The target is an Lrp/AsnC family transcriptional regulator from a Cloacimonadota bacterium, possibly a single domain of it: MAEKYKANAYVLIKVEASMAHNVYNQLNNLKSIIQVDPVTGPHDIIAIVESPDVSTLGSFIINKIRTIEGVRDTLTCHIIKFGL

The starting binder is a 93-residue minibinder: SDFSEDELRELVERLKAAFARVVEEVAKDFDDFESLIEAMADAGQFMEAVQEDGELEVRLPFDYDDEEDAEVVERIFDRFVDVVERELRDDDS

Folding the sequences together gives this model.
Amino acid sequence: MAEKYKANAYVLIKVEASMAHNVYNQLNNLKSIIQVDPVTGPHDIIAIVESPDVSTLGSFIINKIRTIEGVRDTLTCHIIKFGL
Amino acid sequence: SDFSEDELRELVERLKAAFARVVEEVAKDFDDFESLIEAMADAGQFMEAVQEDGELEVRLPFDYDDEEDAEVVERIFDRFVDVVERELRDDDS
Repeated sequence: MAEKYKANAYVLIKVEASMAHNVYNQLNNLKSIIQVDPVTGPHDIIAIVESPDVSTLGSFIINKIRTIEGVRDTLTCHIIKFGL
Repeated sequence: SDFSEDELRELVERLKAAFARVVEEVAKDFDDFESLIEAMADAGQFMEAVQEDGELEVRLPFDYDDEEDAEVVERIFDRFVDVVERELRDDDS
């Protein structure tokens, strides 16, 4: 049985320049975050997030990511996968 | 593989249209979420898709600020998934 009920997202994060290491370290301590990488462009960090559903994903972003000291902004890119 | 670049581009336009219809349908069930509904309709126009490892990965850049929005977002995504899965099966049949 294909397991398509998990909610996945890439979260693009803009951080205060002096706080980048703090944000990176705190993101890596969160269980729903699979991977954290620096990126170039208008955002500073990309986090790969897995969650059991959309509601839990949204709550996690709002309550656990956006509340990290040094996070200025987020953009969530929701990922939906279809088997071909 | 399943889709050429041109076929994928055309599929994405079909998916954007389907998403817009789903947003409109779901909006009828919710009265106090006009700003969210408008934001989701706008986000749908930035939808992208890639084909990778036998899967179609659809990417939708969208934020919401309130945990209460999650029910509406989940309803829209669930309905959209159903529509897309049906579209993909119909292309094989």

The site includes the target's strand from D73 to G83, the adjoining L84, and a helical surface from V54 to N63. The binder pairs its second strand with that strand and lays its third helix alongside. All structures and changes in binding are predicted, not measured. Every replacement is made in the binder, starting from the best design so far.

Q: Strand residue R59 lies against target C77 and I79. Helix residue E74 touches target V54 and S55, near the negative D53. What do R59F and E74Q do?

A: The calculation is indifferent, so neither is kept. F59 covers the same residues, and Q74 hydrogen-bonds to the backbone of target V54 and S55. Removing the charge clash brings no net gain in this pairing.

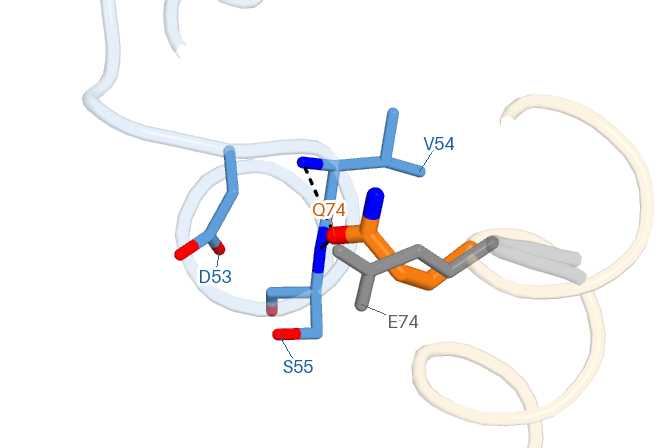
E74Q beside target D53, V54 and S55, with the old side chain gray, the new one orange and target residues blue. Each close-up shows one of several predicted models, with close polar atoms joined by dashes; the text counts only contacts that most of the models share.

Q: Loop residue D2 has no lasting target contact, while strand residue L60 shares a backbone hydrogen bond with target H78. How do D2N and L60A fare?

A: They are strongly disfavored by the calculation. The bond survives, but binder R59 loses target C77 and I79. Leucine's bulk may help hold the strand in position.

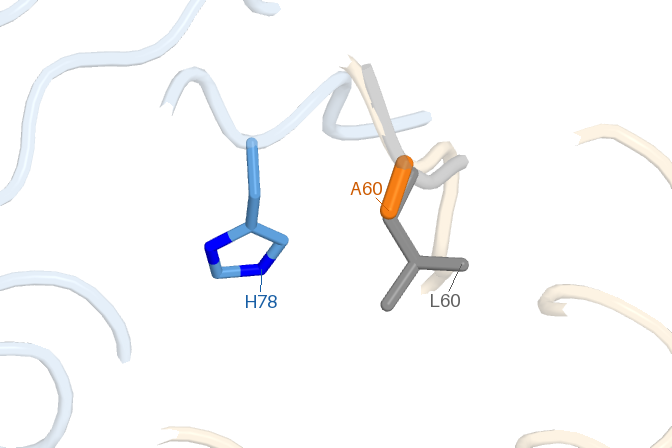
L60A beside target H78.

Q: In the strand, V58 pairs with target I80 and touches F82, while F62 bonds through its backbone to target T76 and H78. What follows from V58I and F62V?

A: The calculation favors them, and both are carried forward. I58 keeps valine's contacts, V62 stays paired with target T76 and rests against H78, and binder P61 reaches target L75. A beta-branched residue at 62 may suit the strand, though either replacement could be responsible.

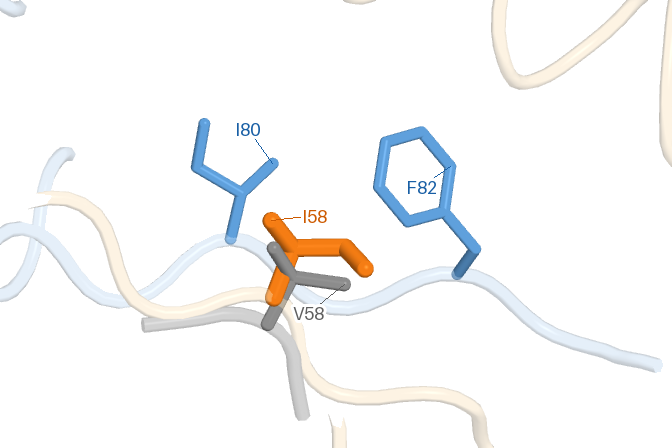
V58I with target I80 and F82.

Q: Strand residue E57 touches target I79 and K81, and helix residue E71 grazes target S55. Do E57V and E71Y matter?

A: The prediction hardly moves, and neither is kept. V57 retains only target K81, and Y71 stays peripheral. Neither glutamate appears essential.

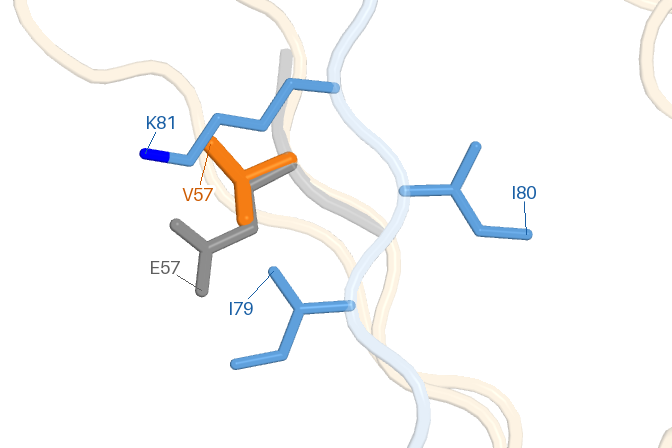
E57V near target I79, I80 and K81.

Q: Loop residue G54 bonds to the backbone of target L84. In the helix, A70 touches target S55 and G58, and F77 touches target V54, H78 and I80. What about G54M, A70L and F77E?

A: The trio is heavily disfavored, and the binder cannot be placed reliably. Putting a charge into the largely nonpolar patch under F77 is a plausible cause, as is losing glycine's flexibility.

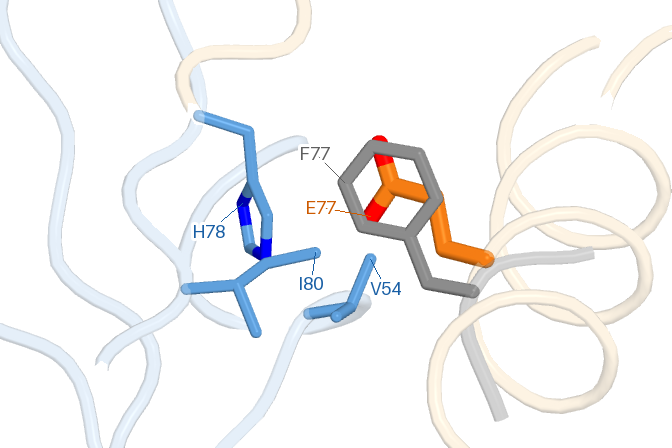
F77E with target V54, H78 and I80.

Q: V62 meets target T76 and H78, and loop residue D65 forms a salt bridge with target R66. How are V62L and D65E received?

A: They are disfavored. L62 keeps the strand pairing, but E65 only brushes target R66, and binder P61 and Y64 lose target L75 and I61, respectively. These modest changes of shape may shift the loop.

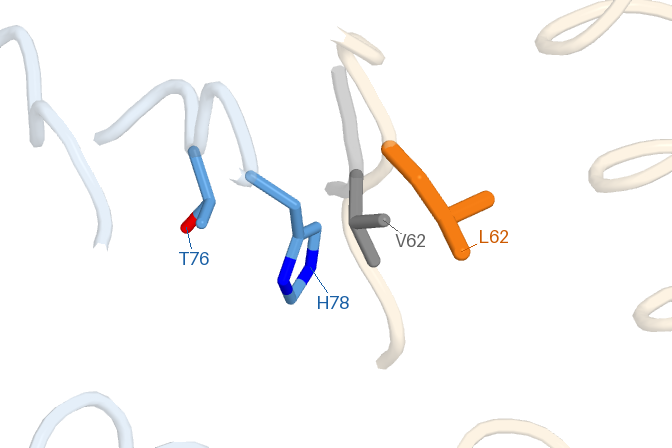
V62L beside target T76 and H78.

Q: V62 sits against target H78, E74 against target V54 and S55, and helix residue E85 against target F82. What happens with V62E, E74V and E85Q?

A: The calculation disfavors them sharply and finds no dependable arrangement. Glutamate may fit poorly at the paired strand's end, and valine is a weak helix former, but the causes cannot be separated.

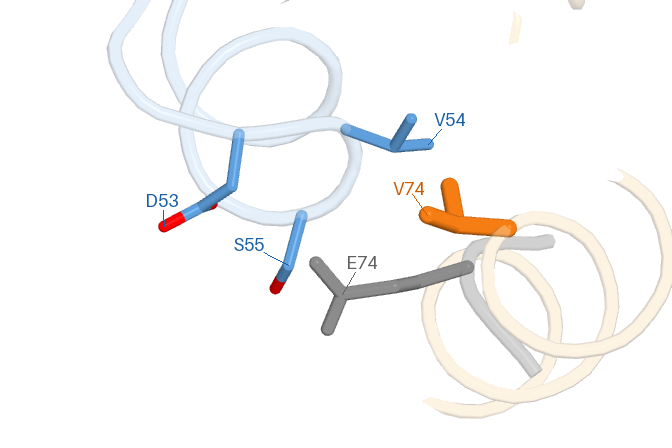
E74V near target D53, V54 and S55, with the variant laid onto the earlier design's pose.

Q: F46, in the second helix, has no regular target contact. Loop residue Y64 spreads over target G58, I61, I62, T76 and H78. What do F46R and Y64D bring?

A: The result is about even, and neither is adopted. R46 stays off the interface, while D64 finds hydrogen bonds to target T74 and T76. These may compensate for the lost ring.

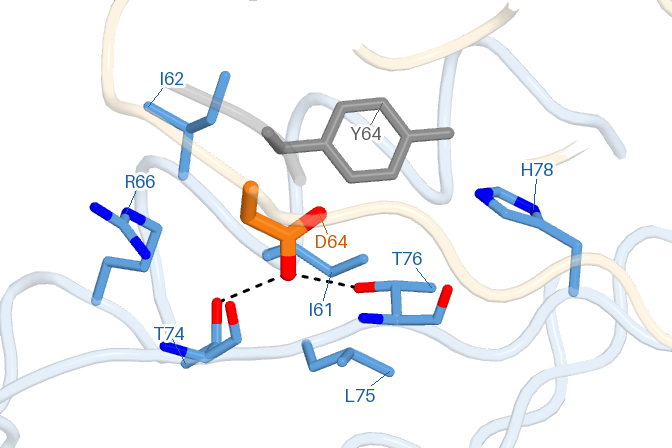
Y64D among target I61, I62, R66, T74, L75, T76 and H78.

Q: With Y64 still covering that patch and E85 touching target F82, how do Y64E and E85N compare?

A: This pair is disfavored by the calculation. N85 still reaches target F82, but E64 keeps only a backbone bond to target R66. Unlike aspartate, it gains nothing in exchange for tyrosine's contacts, which may explain the difference.

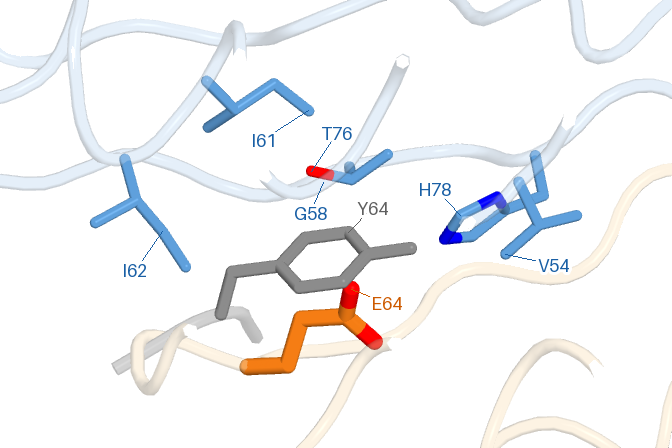
Y64E near target V54, G58, I61, I62, T76 and H78.

Q: L60 pairs with target H78, and helix residue V84 touches target F82. Where do L60M and V84A lead?

A: They lead to a disfavored design. Both positions keep their contacts, although binder L88 loses target L84. Looser packing between the binder's strand and helix is one possible reason.

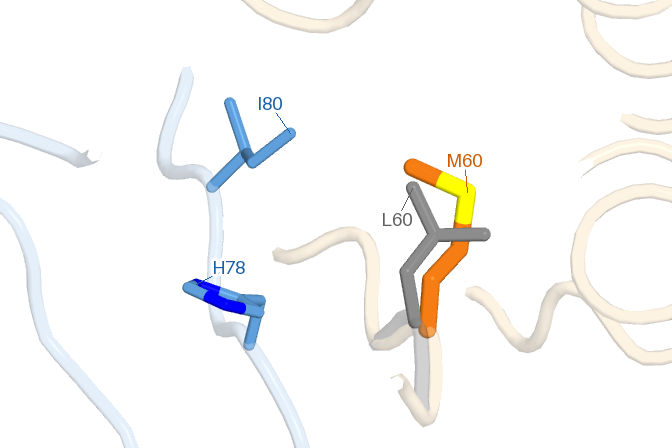
L60M near target H78 and I80.

Q: R59 now touches only target I79, and A70 faces target S55 and G58. What is the effect of R59F with A70L?

A: The pair is favored and joins the best design so far. F59 covers target C77 and I79, while L70 extends across target G58, S59 and I62. Both plausibly bury more nonpolar surface. Each appeared earlier without a gain, so the accompanying residues seem to matter.

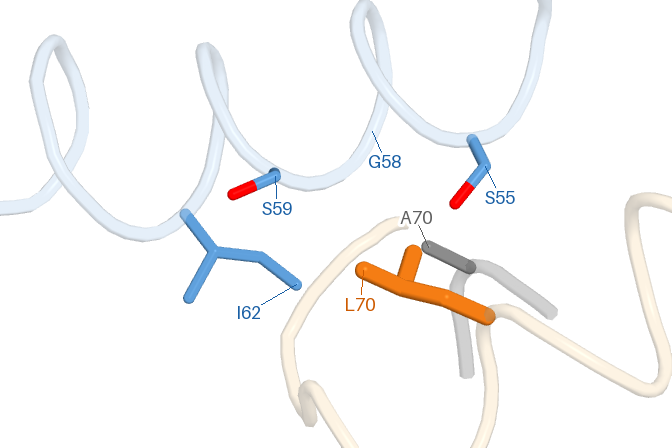
A70L against target S55, G58, S59 and I62.

Q: F59 covers target C77 and I79, while Y64 and L70 both reach target G58 and I62. What comes of F59W, Y64R and L70H?

A: The calculation strongly disfavors the round. W59 adds target Y10, but R64 has no lasting contact and H70 loses target I62. Uncovering this hydrophobic patch probably outweighs any gain from tryptophan.

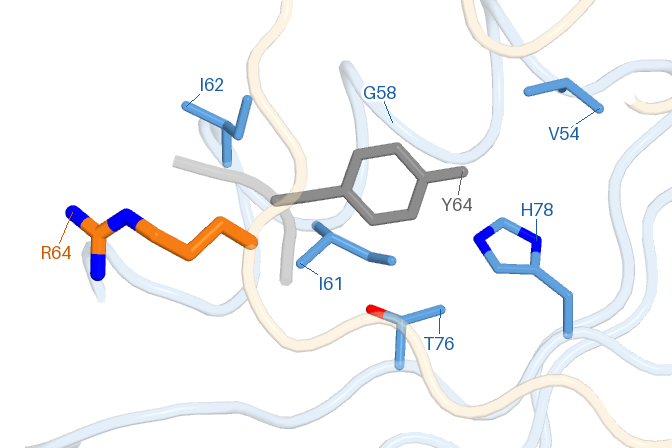
Y64R near target V54, G58, I61, I62, T76 and H78.

Q: E57 touches target K81, I58 meets target I80 and F82, and helix residue E67 contacts target I62 and N63. How do E57R, I58D and E67R turn out?

A: They are disfavored by a wide margin, with no trustworthy placement of the binder. Aspartate is a poor strand former and would bring charge to a nonpolar spot, while R57 might repel target K81.

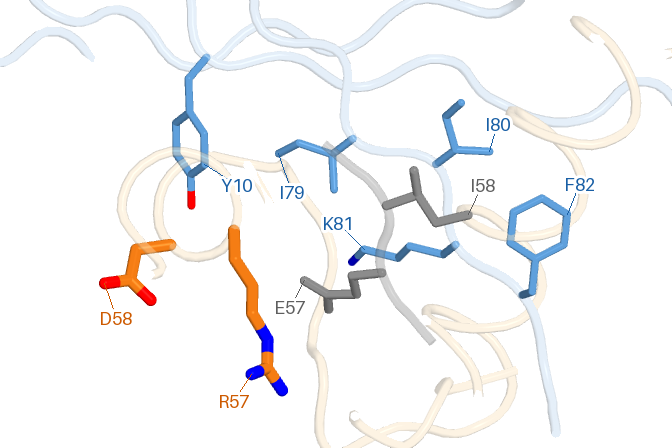
I58D and E57R near target I79, I80, K81 and F82, with the variant laid onto the earlier design's pose.

Q: Strand residue L56 pairs with target F82 and touches L84, and F59 spans target C77 and I79. What do L56I and F59L change?

A: The design is disfavored. I56 preserves leucine's contacts, but L59 no longer reaches target C77. A flat aromatic ring may cover this face of the strand better.

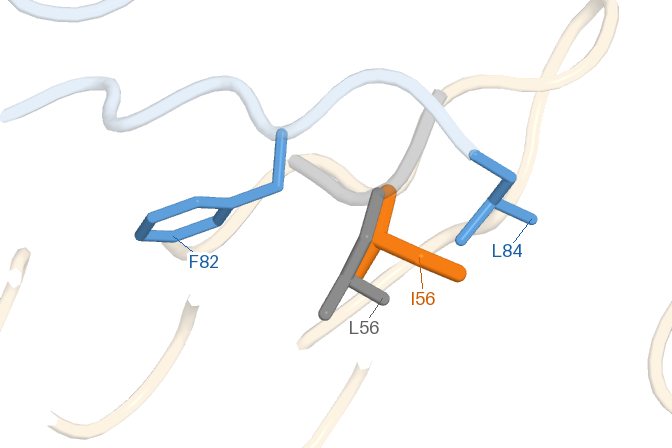
L56I with target F82 and L84.

Q: L60 bonds to target H78, and loop residue D63 sits near the similarly charged target D73. What is predicted for L60F and D63Q?

A: The calculation disfavors them. F60 adds a contact with target I80 and Q63 hydrogen-bonds to target D73, so the new contacts do not explain the decline.

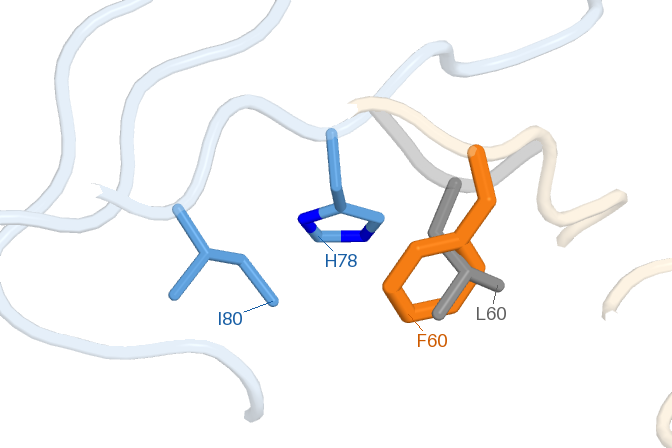
L60F beside target H78 and I80.

Q: Strand residue E55 skims target K81, F82 and L84, while E67 touches target I62 and hydrogen-bonds to N63. What of E55M and E67R?

A: They are disfavored. M55 settles against target K81, F82 and G83, while R67 keeps target N63 but loses I62. That loss, or added positive charge near target R66, may be the cost.

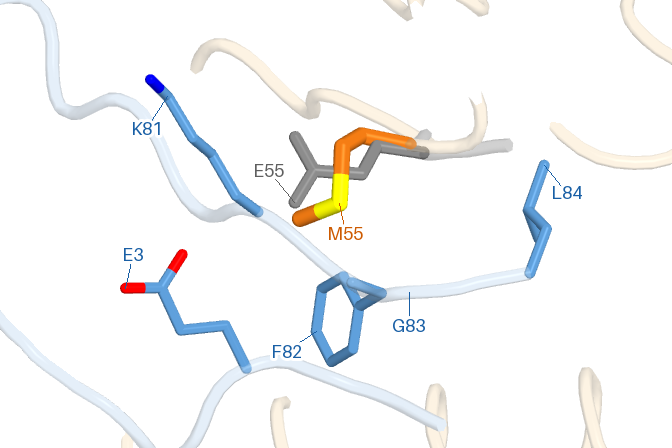
E55M near target E3, K81, F82, G83 and L84.

Q: Q51, in the first strand, touches target L84, while I58 and L60 pair with target I80 and H78. How do Q51N, I58W and L60S fare?

A: They are heavily disfavored. N51 and S60 lose steady contact, and W58 only grazes target C77 and H78. Both backbone pairings vanish, suggesting that the strand cannot accommodate these changes in size.

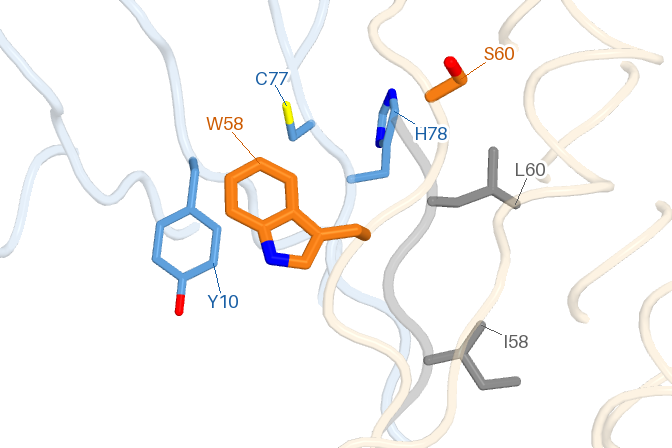
I58W and L60S near target Y10, C77 and H78, with the old binder laid onto the new pose.

Q: D65 now just brushes target I62 and R66, E67 contacts target I62 and N63, and E74 touches target S55 near D53. What follows from D65R, E67N and E74Q?

A: The calculation favors the trio, and all are kept. R65 forms a salt bridge with target D73, despite lying near the positive R66. N67 preserves glutamate's contacts, and Q74 hydrogen-bonds to the backbone of target V54 and S55. Better charge matching is a likely reason, though E74Q brought no net gain when paired with R59F earlier.

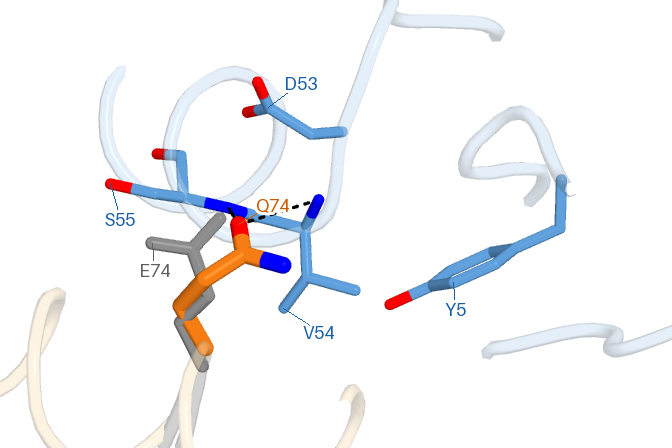
E74Q with target Y5, D53, V54 and S55.

The best design overall carries V58I, R59F, F62V, D65R, E67N, A70L and E74Q, and is strongly favored over the start, with a confidently predicted interface: SDFSEDELRELVERLKAAFARVVEEVAKDFDDFESLIEAMADAGQFMEAVQEDGELEIFLPVDYRDNEDLEVVQRIFDRFVDVVERELRDDDS

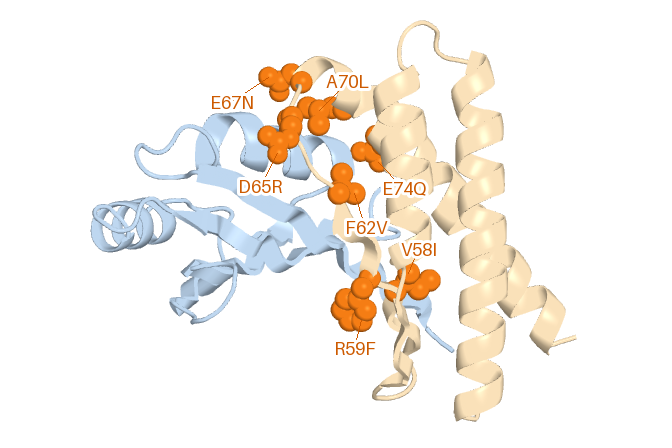
The final complex, with the target pale blue, the binder pale orange and side chains that differ from the start as orange spheres.

The predictions favor a binder whose L56, I58, L60 and V62 pair backbone to backbone with target F82, I80, H78 and T76. Medium-sized hydrophobic side chains suit these positions, with phenylalanine at 59 covering target C77 and I79. Binder Y64 and L70 cover the patch around target I62, although aspartate at 64 appears tolerated through different contacts. Binder F77 meets target V54, H78 and I80, while binder V81, V84 and L88 gather around target F82.

At the polar rim, the predictions favor binder arginine at 65 near target D73, with neutral amides at 67 and 74. They argue against charge at binder 58, 62 or 77, glutamate or arginine at 64, and replacing L60. Since replacements always came in groups, these preferences for individual positions remain inferences.